Designing an antibody against a cupin domain

A protein surface built largely from strands poses a chemical problem: greasy side chains lie beside charged ones and exposed backbone, and a binder must cover the first without leaving the others cut off from water and unpaired. The target here, a cupin domain-containing protein from Microbacteriaceae, presents such a surface to an antibody Fv. Every structure below is computed, and every verdict on binding comes from a prediction of the interface rather than a measurement.

Target sequence: MASSRTLVDDERFRIVEWTIEPGDAIEMHTHALDYAVLPQEGAVMWAVLPDGSELEVPLVPGEAYTRAAGAAHRMENRGAERIVFTEVESKR

Starting antibody: VH: QVQLVQSGAEVKKPGASVKVSCKASGYTFTNYFIHWVRQAPGQGLEWMGYIFPLSNYTKYAQNFQDRVTMTRDTSISTAYMELSRLRSDDTAVYYCARPKLILGLWPLAYWGQGTTVTVSS VL: DIVMSQSPSSLSASVGDRVTITCKSSQSLYLEEDDINLLAWYQQKPGKSPKLLIYWADTLESGVPDRFSGSGSGTDFTLTISSLQPEDFATYYCQQQKGPPTFGQGTKLEIK

Predicted complex (target, then binder):
Amino acid sequence: MASSRTLVDDERFRIVEWTIEPGDAIEMHTHALDYAVLPQEGAVMWAVLPDGSELEVPLVPGEAYTRAAGAAHRMENRGAERIVFTEVESKR
Amino acid sequence: QVQLVQSGAEVKKPGASVKVSCKASGYTFTNYFIHWVRQAPGQGLEWMGYIFPLSNYTKYAQNFQDRVTMTRDTSISTAYMELSRLRSDDTAVYYCARPKLILGLWPLAYWGQGTTVTVSS
Amino acid sequence: DIVMSQSPSSLSASVGDRVTITCKSSQSLYLEEDDINLLAWYQQKPGKSPKLLIYWADTLESGVPDRFSGSGSGTDFTLTISSLQPEDFATYYCQQQKGPPTFGQGTKLEIK
Repeated sequence: MASSRTLVDDERFRIVEWTIEPGDAIEMHTHALDYAVLPQEGAVMWAVLPDGSELEVPLVPGEAYTRAAGAAHRMENRGAERIVFTEVESKR
Repeated sequence: QVQLVQSGAEVKKPGASVKVSCKASGYTFTNYFIHWVRQAPGQGLEWMGYIFPLSNYTKYAQNFQDRVTMTRDTSISTAYMELSRLRSDDTAVYYCARPKLILGLWPLAYWGQGTTVTVSS
Repeated sequence: DIVMSQSPSSLSASVGDRVTITCKSSQSLYLEEDDINLLAWYQQKPGKSPKLLIYWADTLESGVPDRFSGSGSGTDFTLTISSLQPEDFATYYCQQQKGPPTFGQGTKLEIK
């Protein structure tokens, strides 16, 4: 069961810190907005897509990636260490 | 320039273990996966697994799961692959390889020179 | 596991020929979210490590001559050498990257 903490939610951006403990997940969801992911800790996160395919998502502090609105997935922590990242959603 | 330099050839007897090293240079070692791929004489390429050095996360191919261990020493930018309970059909060239992109496991753009491991009685 | 089948297993051709190698996967390699196919092509010369040629089915790796091209989608993929050169003597492998990685068995290209 993943947890989150909203850092910013204004007219332009929503910024949320996510924490996923070992064995937990962010359940299947579809992003309504374009977003960026900024990892706080090094990890390998798993994306489970609607078609059942599974992809590793490496998380490297100091690096970032973006995804377009409409991205859908379940995000799982299959490792032994917690996963922590910041998600920035653009409301533009 | 990215380089992956592997340890030298090994000759082992059945039942022994072998540990192959892969020293990385020219990039931030912890930020990229290191994969291990082997090739038996006259055969194709067989993926063995990977390690993510930053978190020490590993994943092994199913047929190696019970015999392979992948580790790393971040202080010397070196990855290791250890294969135990060796048998003659483990005779192969063993490669380490690194992905092209920091945010992907694939494709494998950089390869070590290979380490020949011979298992003979 | 996703099984990769290459054809032909070996091939002889002359300098200047157009050469086509095919690769078929047991499952679709298409990733809808990114609109890419998780398929790579490698070249390997005797005694050398594999060299990346093509990734995402059709994207040419930096430094690879443009006589090499890749095409296909889903389960059927093709590597093409438009005008064969003497240095293209090698074995070619496809690799899928959607599940636990698997390689085709290889296609050995011999120059006549």

HC and LC denote the antibody's heavy and light chains, each numbered sequentially rather than by an antibody scheme. Each variant is made from, and compared with, the best design so far, initially the starting antibody.

1. What does HC I102R do in CDR-H3, where the isoleucine rests against target V60 and E63? It is predicted to destabilize the complex greatly, and the starting design stays. The variant has no reliable placement on the target, so its contacts are unknown. Arginine could in principle pair with E63, but losing a compact nonpolar side chain beside V60 probably costs more.

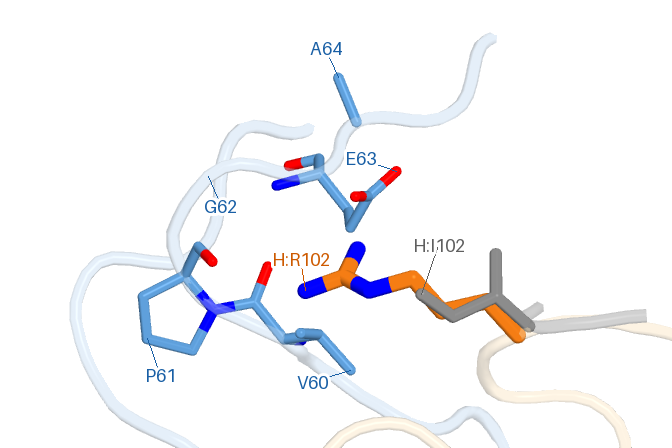
HC I102R overlaid on the earlier design's pose near target V60 and E63, with the old side chain gray, the new one orange and target residues blue. Throughout, dashed lines are the polar contacts of just the one model drawn; the text goes by what most predictions agree on, which may be fewer bonds.

2. HC K59, in CDR-H2, lies against target W46, so how does HC K59I fare? The prediction is a much less stable complex, and the lysine is kept. No dependable binding geometry emerges. Lysine can lay its long chain along an indole ring and bring a positive charge near it, and the shorter, branched isoleucine may be unable to reproduce that fit.

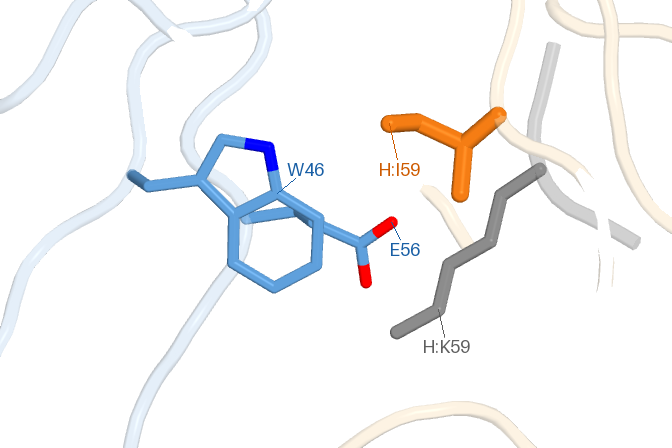
HC K59I with target W46 and E56.

3. What follows from HC F52Y, which adds a hydroxyl to a CDR-H2 ring that touches target A43 and V44? This small mutation is predicted to destabilize the complex severely and is dropped. The antibody's position becomes uncertain. The ring's nonpolar surroundings may offer neither room nor a hydrogen-bond partner for the hydroxyl.

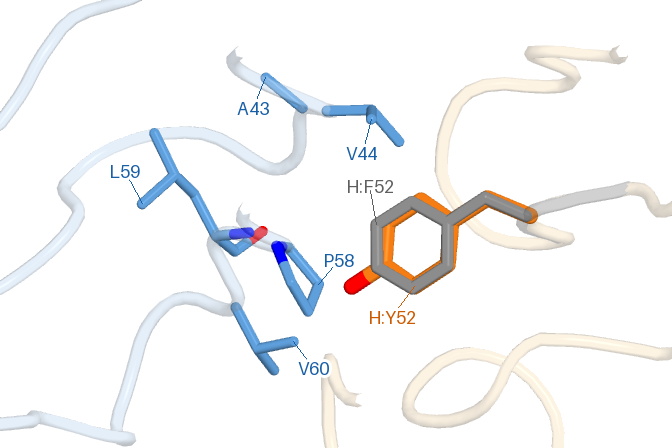
HC F52Y overlaid on the earlier design's pose, with target A43, V44 and P58.

4. How does HC Y57R affect a CDR-H2 site where tyrosine contacts target V44 and G79 and hydrogen-bonds to W46? A large destabilization is predicted, so tyrosine remains. The model gives no trustworthy arrangement to inspect. Flexible, charged arginine is presumably a poor match for a place where a rigid ring both covers the surface and positions a polar group.

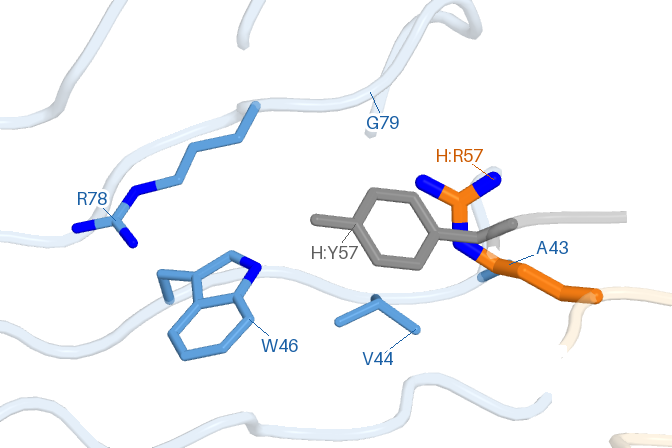
HC Y57R with target V44, W46 and G79.

5. HC S55 in CDR-H2 only grazes target G42, A43 and V44; what happens with HC S55Y? The complex is predicted to be strongly destabilized, and the mutation is set aside. No convincing bound structure results. A light contact need not mean spare room, and tyrosine may crowd the target or distort its own loop.

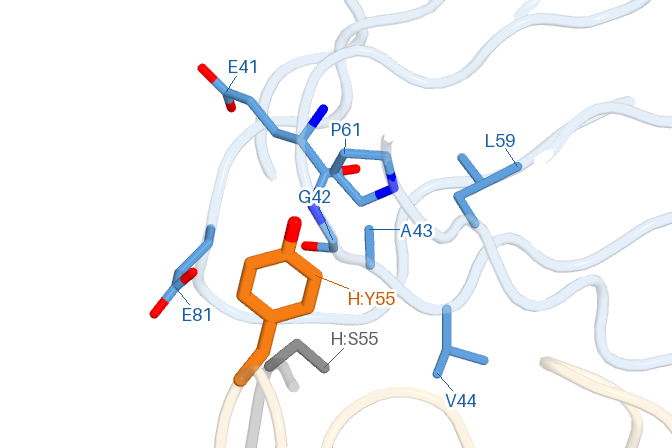
HC S55Y overlaid on the earlier design's pose, with target G42, A43 and V44.

6. What about HC T58R, at a CDR-H2 position with no lasting contact with the target? Predicted stability is essentially unchanged, and the best design so far keeps its threonine. Arginine finds no steady partner either. The side chain probably points away from the interface, although both of its neighbours in the sequence touch the target.

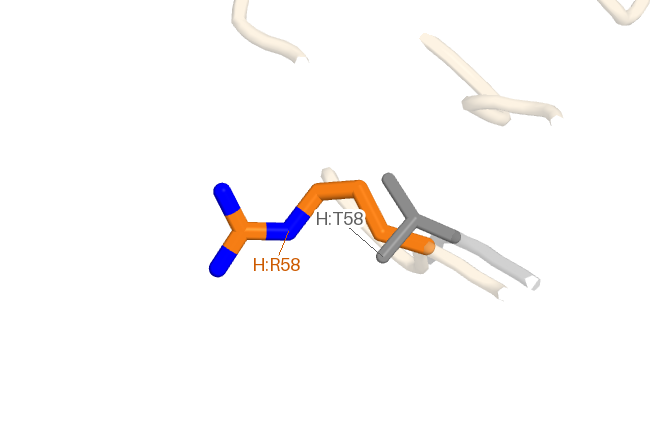
HC T58R, with no target residue near enough to be drawn.

7. What is the effect of HC F52A, which removes the ring lying on target A43 and V44? It is predicted to destabilize the complex sharply, so phenylalanine stays. The variant cannot be placed with confidence. Alanine is also nonpolar, but its single methyl likely leaves a gap, suggesting that size and shape matter here along with greasiness.

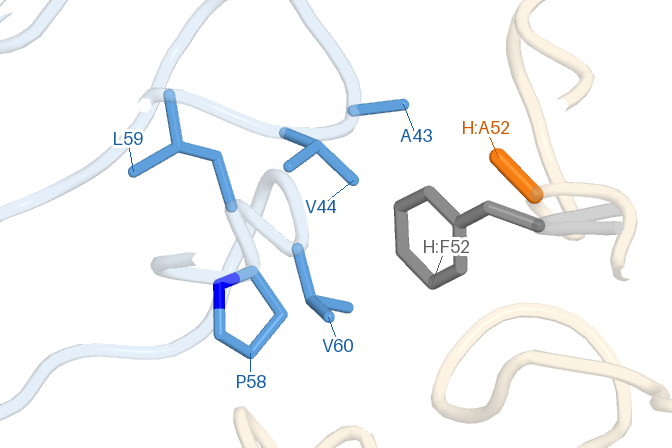
HC F52A with target A43, V44 and P58.

8. In CDR-L3, LC K98 forms a salt bridge with target D51 and leans on S53; how does LC K98W compare? Modelling predicts a major loss of stability, and the mutation is not kept. The binding geometry is unresolved. Tryptophan offers more surface but no charge to pair with the aspartate, and its bulk may also be hard to accommodate.

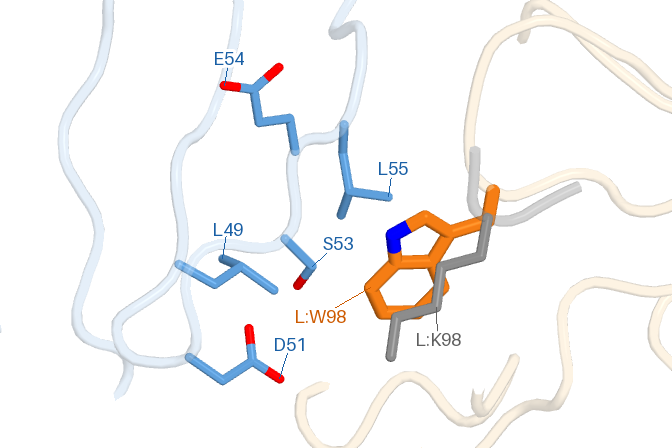
LC K98W with target D51, S53 and L55.

9. What comes of LC L31N, at a CDR-L1 leucine that sits against target L55? It is predicted to destabilize the complex, though less drastically than the earlier losses, and leucine is retained. The asparagine only brushes L55, and nearby LC E33 loses its contact with target A71. The pairing of the two leucines may therefore both bury nonpolar surface and hold this loop close to the target.

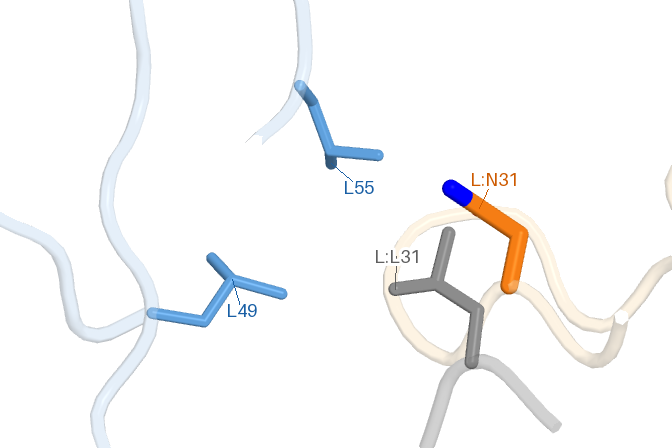
LC L31N with target L49 and L55.

10. HC L54 in CDR-H2 nestles against target G42 and V60, so what does HC L54F bring? A steep fall in stability is predicted, leaving the best design so far unchanged. No credible docked arrangement is found. Since both residues are hydrophobic, the likely trouble is shape: a broad, flat ring may not fit where a branched leucine does.

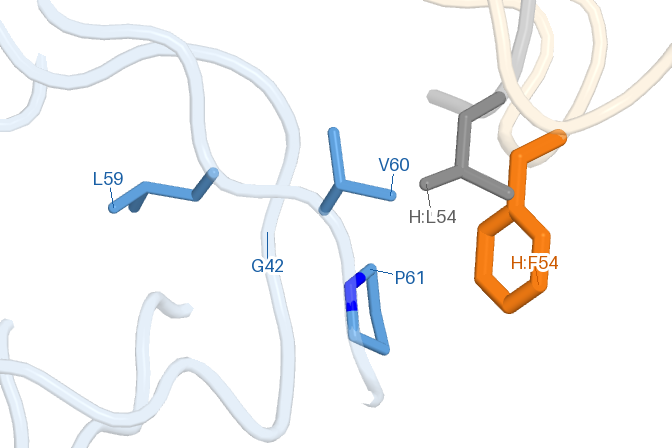
HC L54F with target G42, V60 and P61.

11. How does the complex respond to HC I102N, which puts a small amide where isoleucine meets target V60 and E63? It is predicted to be far less stable, and the variant is discarded. The new contacts cannot be read reliably. Asparagine is neutral and fairly close to isoleucine in size, which points to lost nonpolar contact as a problem it shares with arginine.

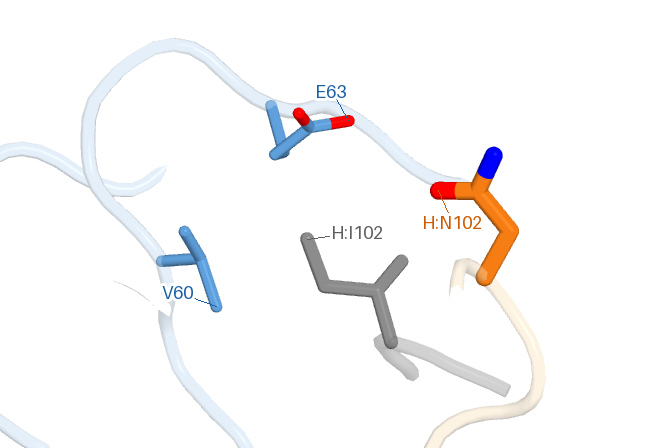
HC I102N with target V60 and E63.

12. And HC I102H, which offers a ring to the same target pair, V60 and E63? This mutation is predicted to destabilize the complex heavily, so isoleucine stays. The antibody again lacks a well-defined position. Three polar replacements of different shapes now share an outcome, consistent with a need for an aliphatic side chain, whether to touch the target or to support CDR-H3.

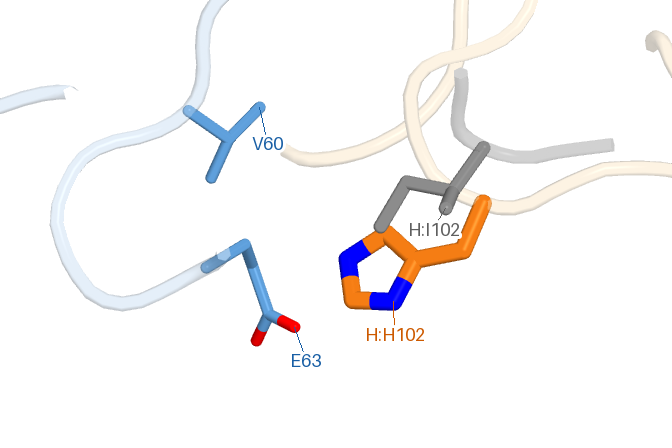
HC I102H with target V60 and E63.

13. What does LC K98V do in place of the lysine that pairs with target D51 and touches S53? The predicted destabilization is large, and lysine is kept. The model settles on no dependable complex. With small valine and bulky tryptophan faring alike, the missing positive charge and reach are a likelier explanation than crowding alone.

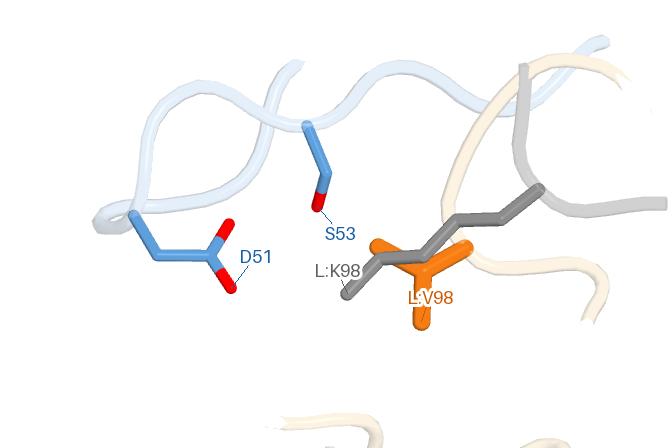
LC K98V with target D51 and S53.

14. How does HC F52Q fare, trading the ring on target A43 and V44 for a flexible amide? It is predicted to destabilize the complex greatly and is not carried forward. Its contacts remain uncertain. Taken with tyrosine and alanine, glutamine suggests that this patch suits a flat, wholly nonpolar side chain of phenylalanine's size.

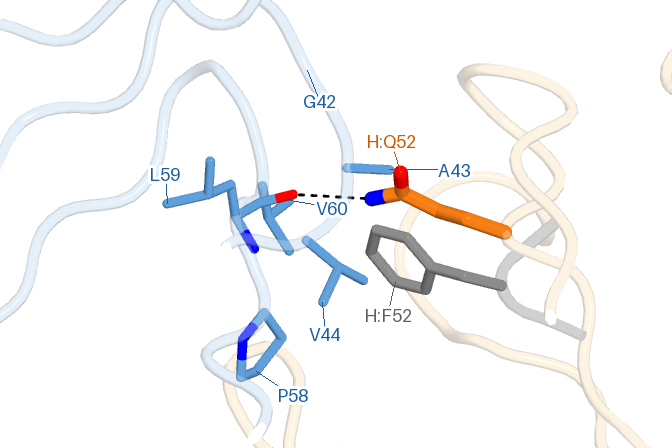
HC F52Q with target A43, V44 and P58.

15. LC E33 in CDR-L1 makes a salt bridge with target R67 and lies against both R67 and A71; what happens with LC E33F? The mutation is predicted to stabilize the complex, and this variant becomes the best design so far. The salt bridge is gone, but phenylalanine spreads across target R67, A68, A69, G70 and A71. The small alanines and glycine probably leave an accessible shelf for the ring, and covering it appears to outweigh an ion pair that must compete with water.

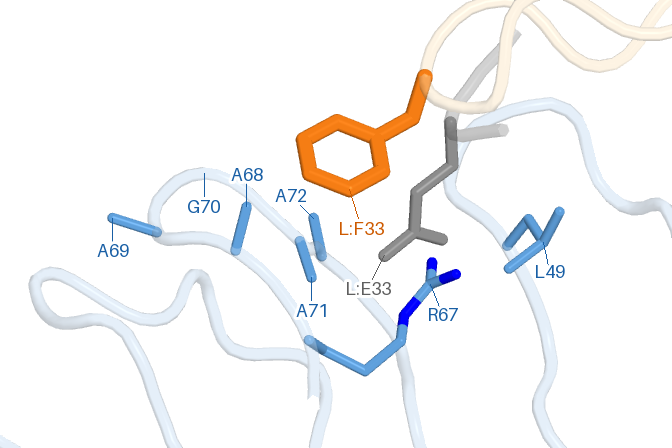
LC E33F with target R67, A68, A69, G70 and A71.

16. With LC F33 in place, what is the effect of HC Y57F, where tyrosine touches target V44 and G79 and hydrogen-bonds to W46? The complex is predicted to be markedly destabilized, a large loss, so tyrosine stays. Phenylalanine still contacts V44 and G79 and also rests on W46, but the hydrogen bond disappears. Because only the hydroxyl is removed, that bond is probably important, and its disruption could also help explain the arginine result.

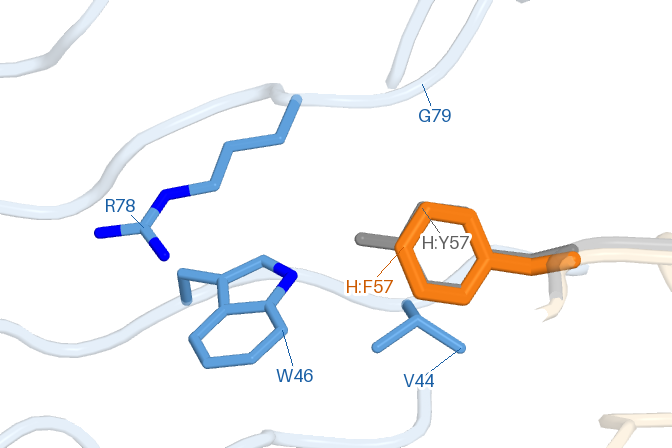
HC Y57F with target V44, W46 and G79.

17. What does LC D34T do in CDR-L1, where the aspartate forms a salt bridge with target R67? Strong destabilization is predicted, and the best design so far keeps its aspartate. No reliable bound arrangement is obtained. With LC E33 already replaced, this mutation removes the antibody's remaining salt bridge to R67, which neutral threonine is unlikely to make up for.

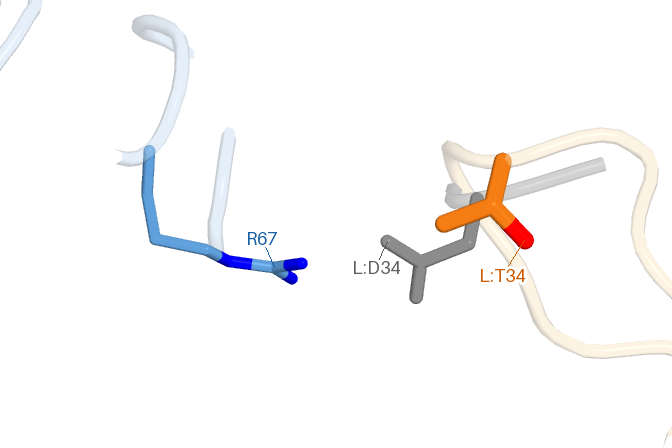
LC D34T overlaid on the earlier design's pose, with target R67.

18. HC L105 in CDR-H3 lies against target E56 and P58 in the best design so far; how does HC L105H compare? It is predicted to stabilize the complex and is kept alongside LC E33F. Histidine no longer leans on P58, but it stays against E56 and hydrogen-bonds to both its side chain and its backbone. The gain likely comes from giving partners to polar groups that leucine could only cover.

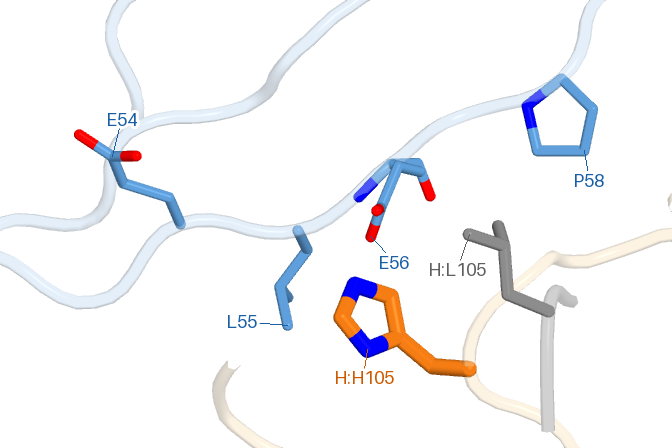
HC L105H with target E54, L55, E56 and P58.

The best design overall carries LC E33F and HC L105H. Its complex is predicted to be far more stable than that of the starting antibody, and its interface is modelled with confidence.

Final antibody: VH: QVQLVQSGAEVKKPGASVKVSCKASGYTFTNYFIHWVRQAPGQGLEWMGYIFPLSNYTKYAQNFQDRVTMTRDTSISTAYMELSRLRSDDTAVYYCARPKLILGHWPLAYWGQGTTVTVSS VL: DIVMSQSPSSLSASVGDRVTITCKSSQSLYLEFDDINLLAWYQQKPGKSPKLLIYWADTLESGVPDRFSGSGSGTDFTLTISSLQPEDFATYYCQQQKGPPTFGQGTKLEIK

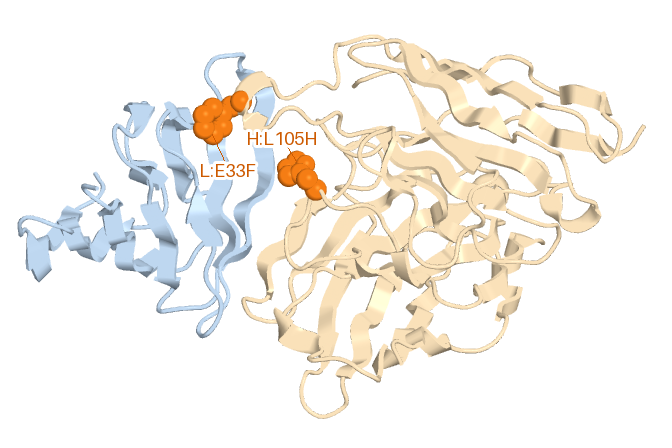
The whole final complex, with the target pale blue, the antibody pale orange and the side chains changed by LC E33F and HC L105H as orange spheres.

What does this target want from a binder? The predictions favor closely fitted nonpolar side chains over target G42 to V44 and P58 to E63: phenylalanine at HC 52, leucine at HC 54 and isoleucine at HC 102, which in the final model rests on E63. HC N31 and HC F33 also cover this region, though neither is varied. Around target W46, they favor the hydrogen-bonding hydroxyl of HC Y57 and the long side chain of HC K59. On the light chain, they favor leucine at LC 31 against target L55 and an aromatic ring at LC 33 over target R67 to A71.

The target's charged groups are predicted to do best with specific partners: LC K98 for D51, LC D34 for R67, and HC H105 for E56, which also hydrogen-bonds to the untested HC Y50. The predictions argue against polar replacements at HC 52, HC 102 and LC 31, shrinking HC 52, large rings at HC 54 and HC 55, and removing the hydroxyl at HC 57 or the only salt bridge to a target charge. Arginine at HC 58, away from the contacts, brings no predicted benefit.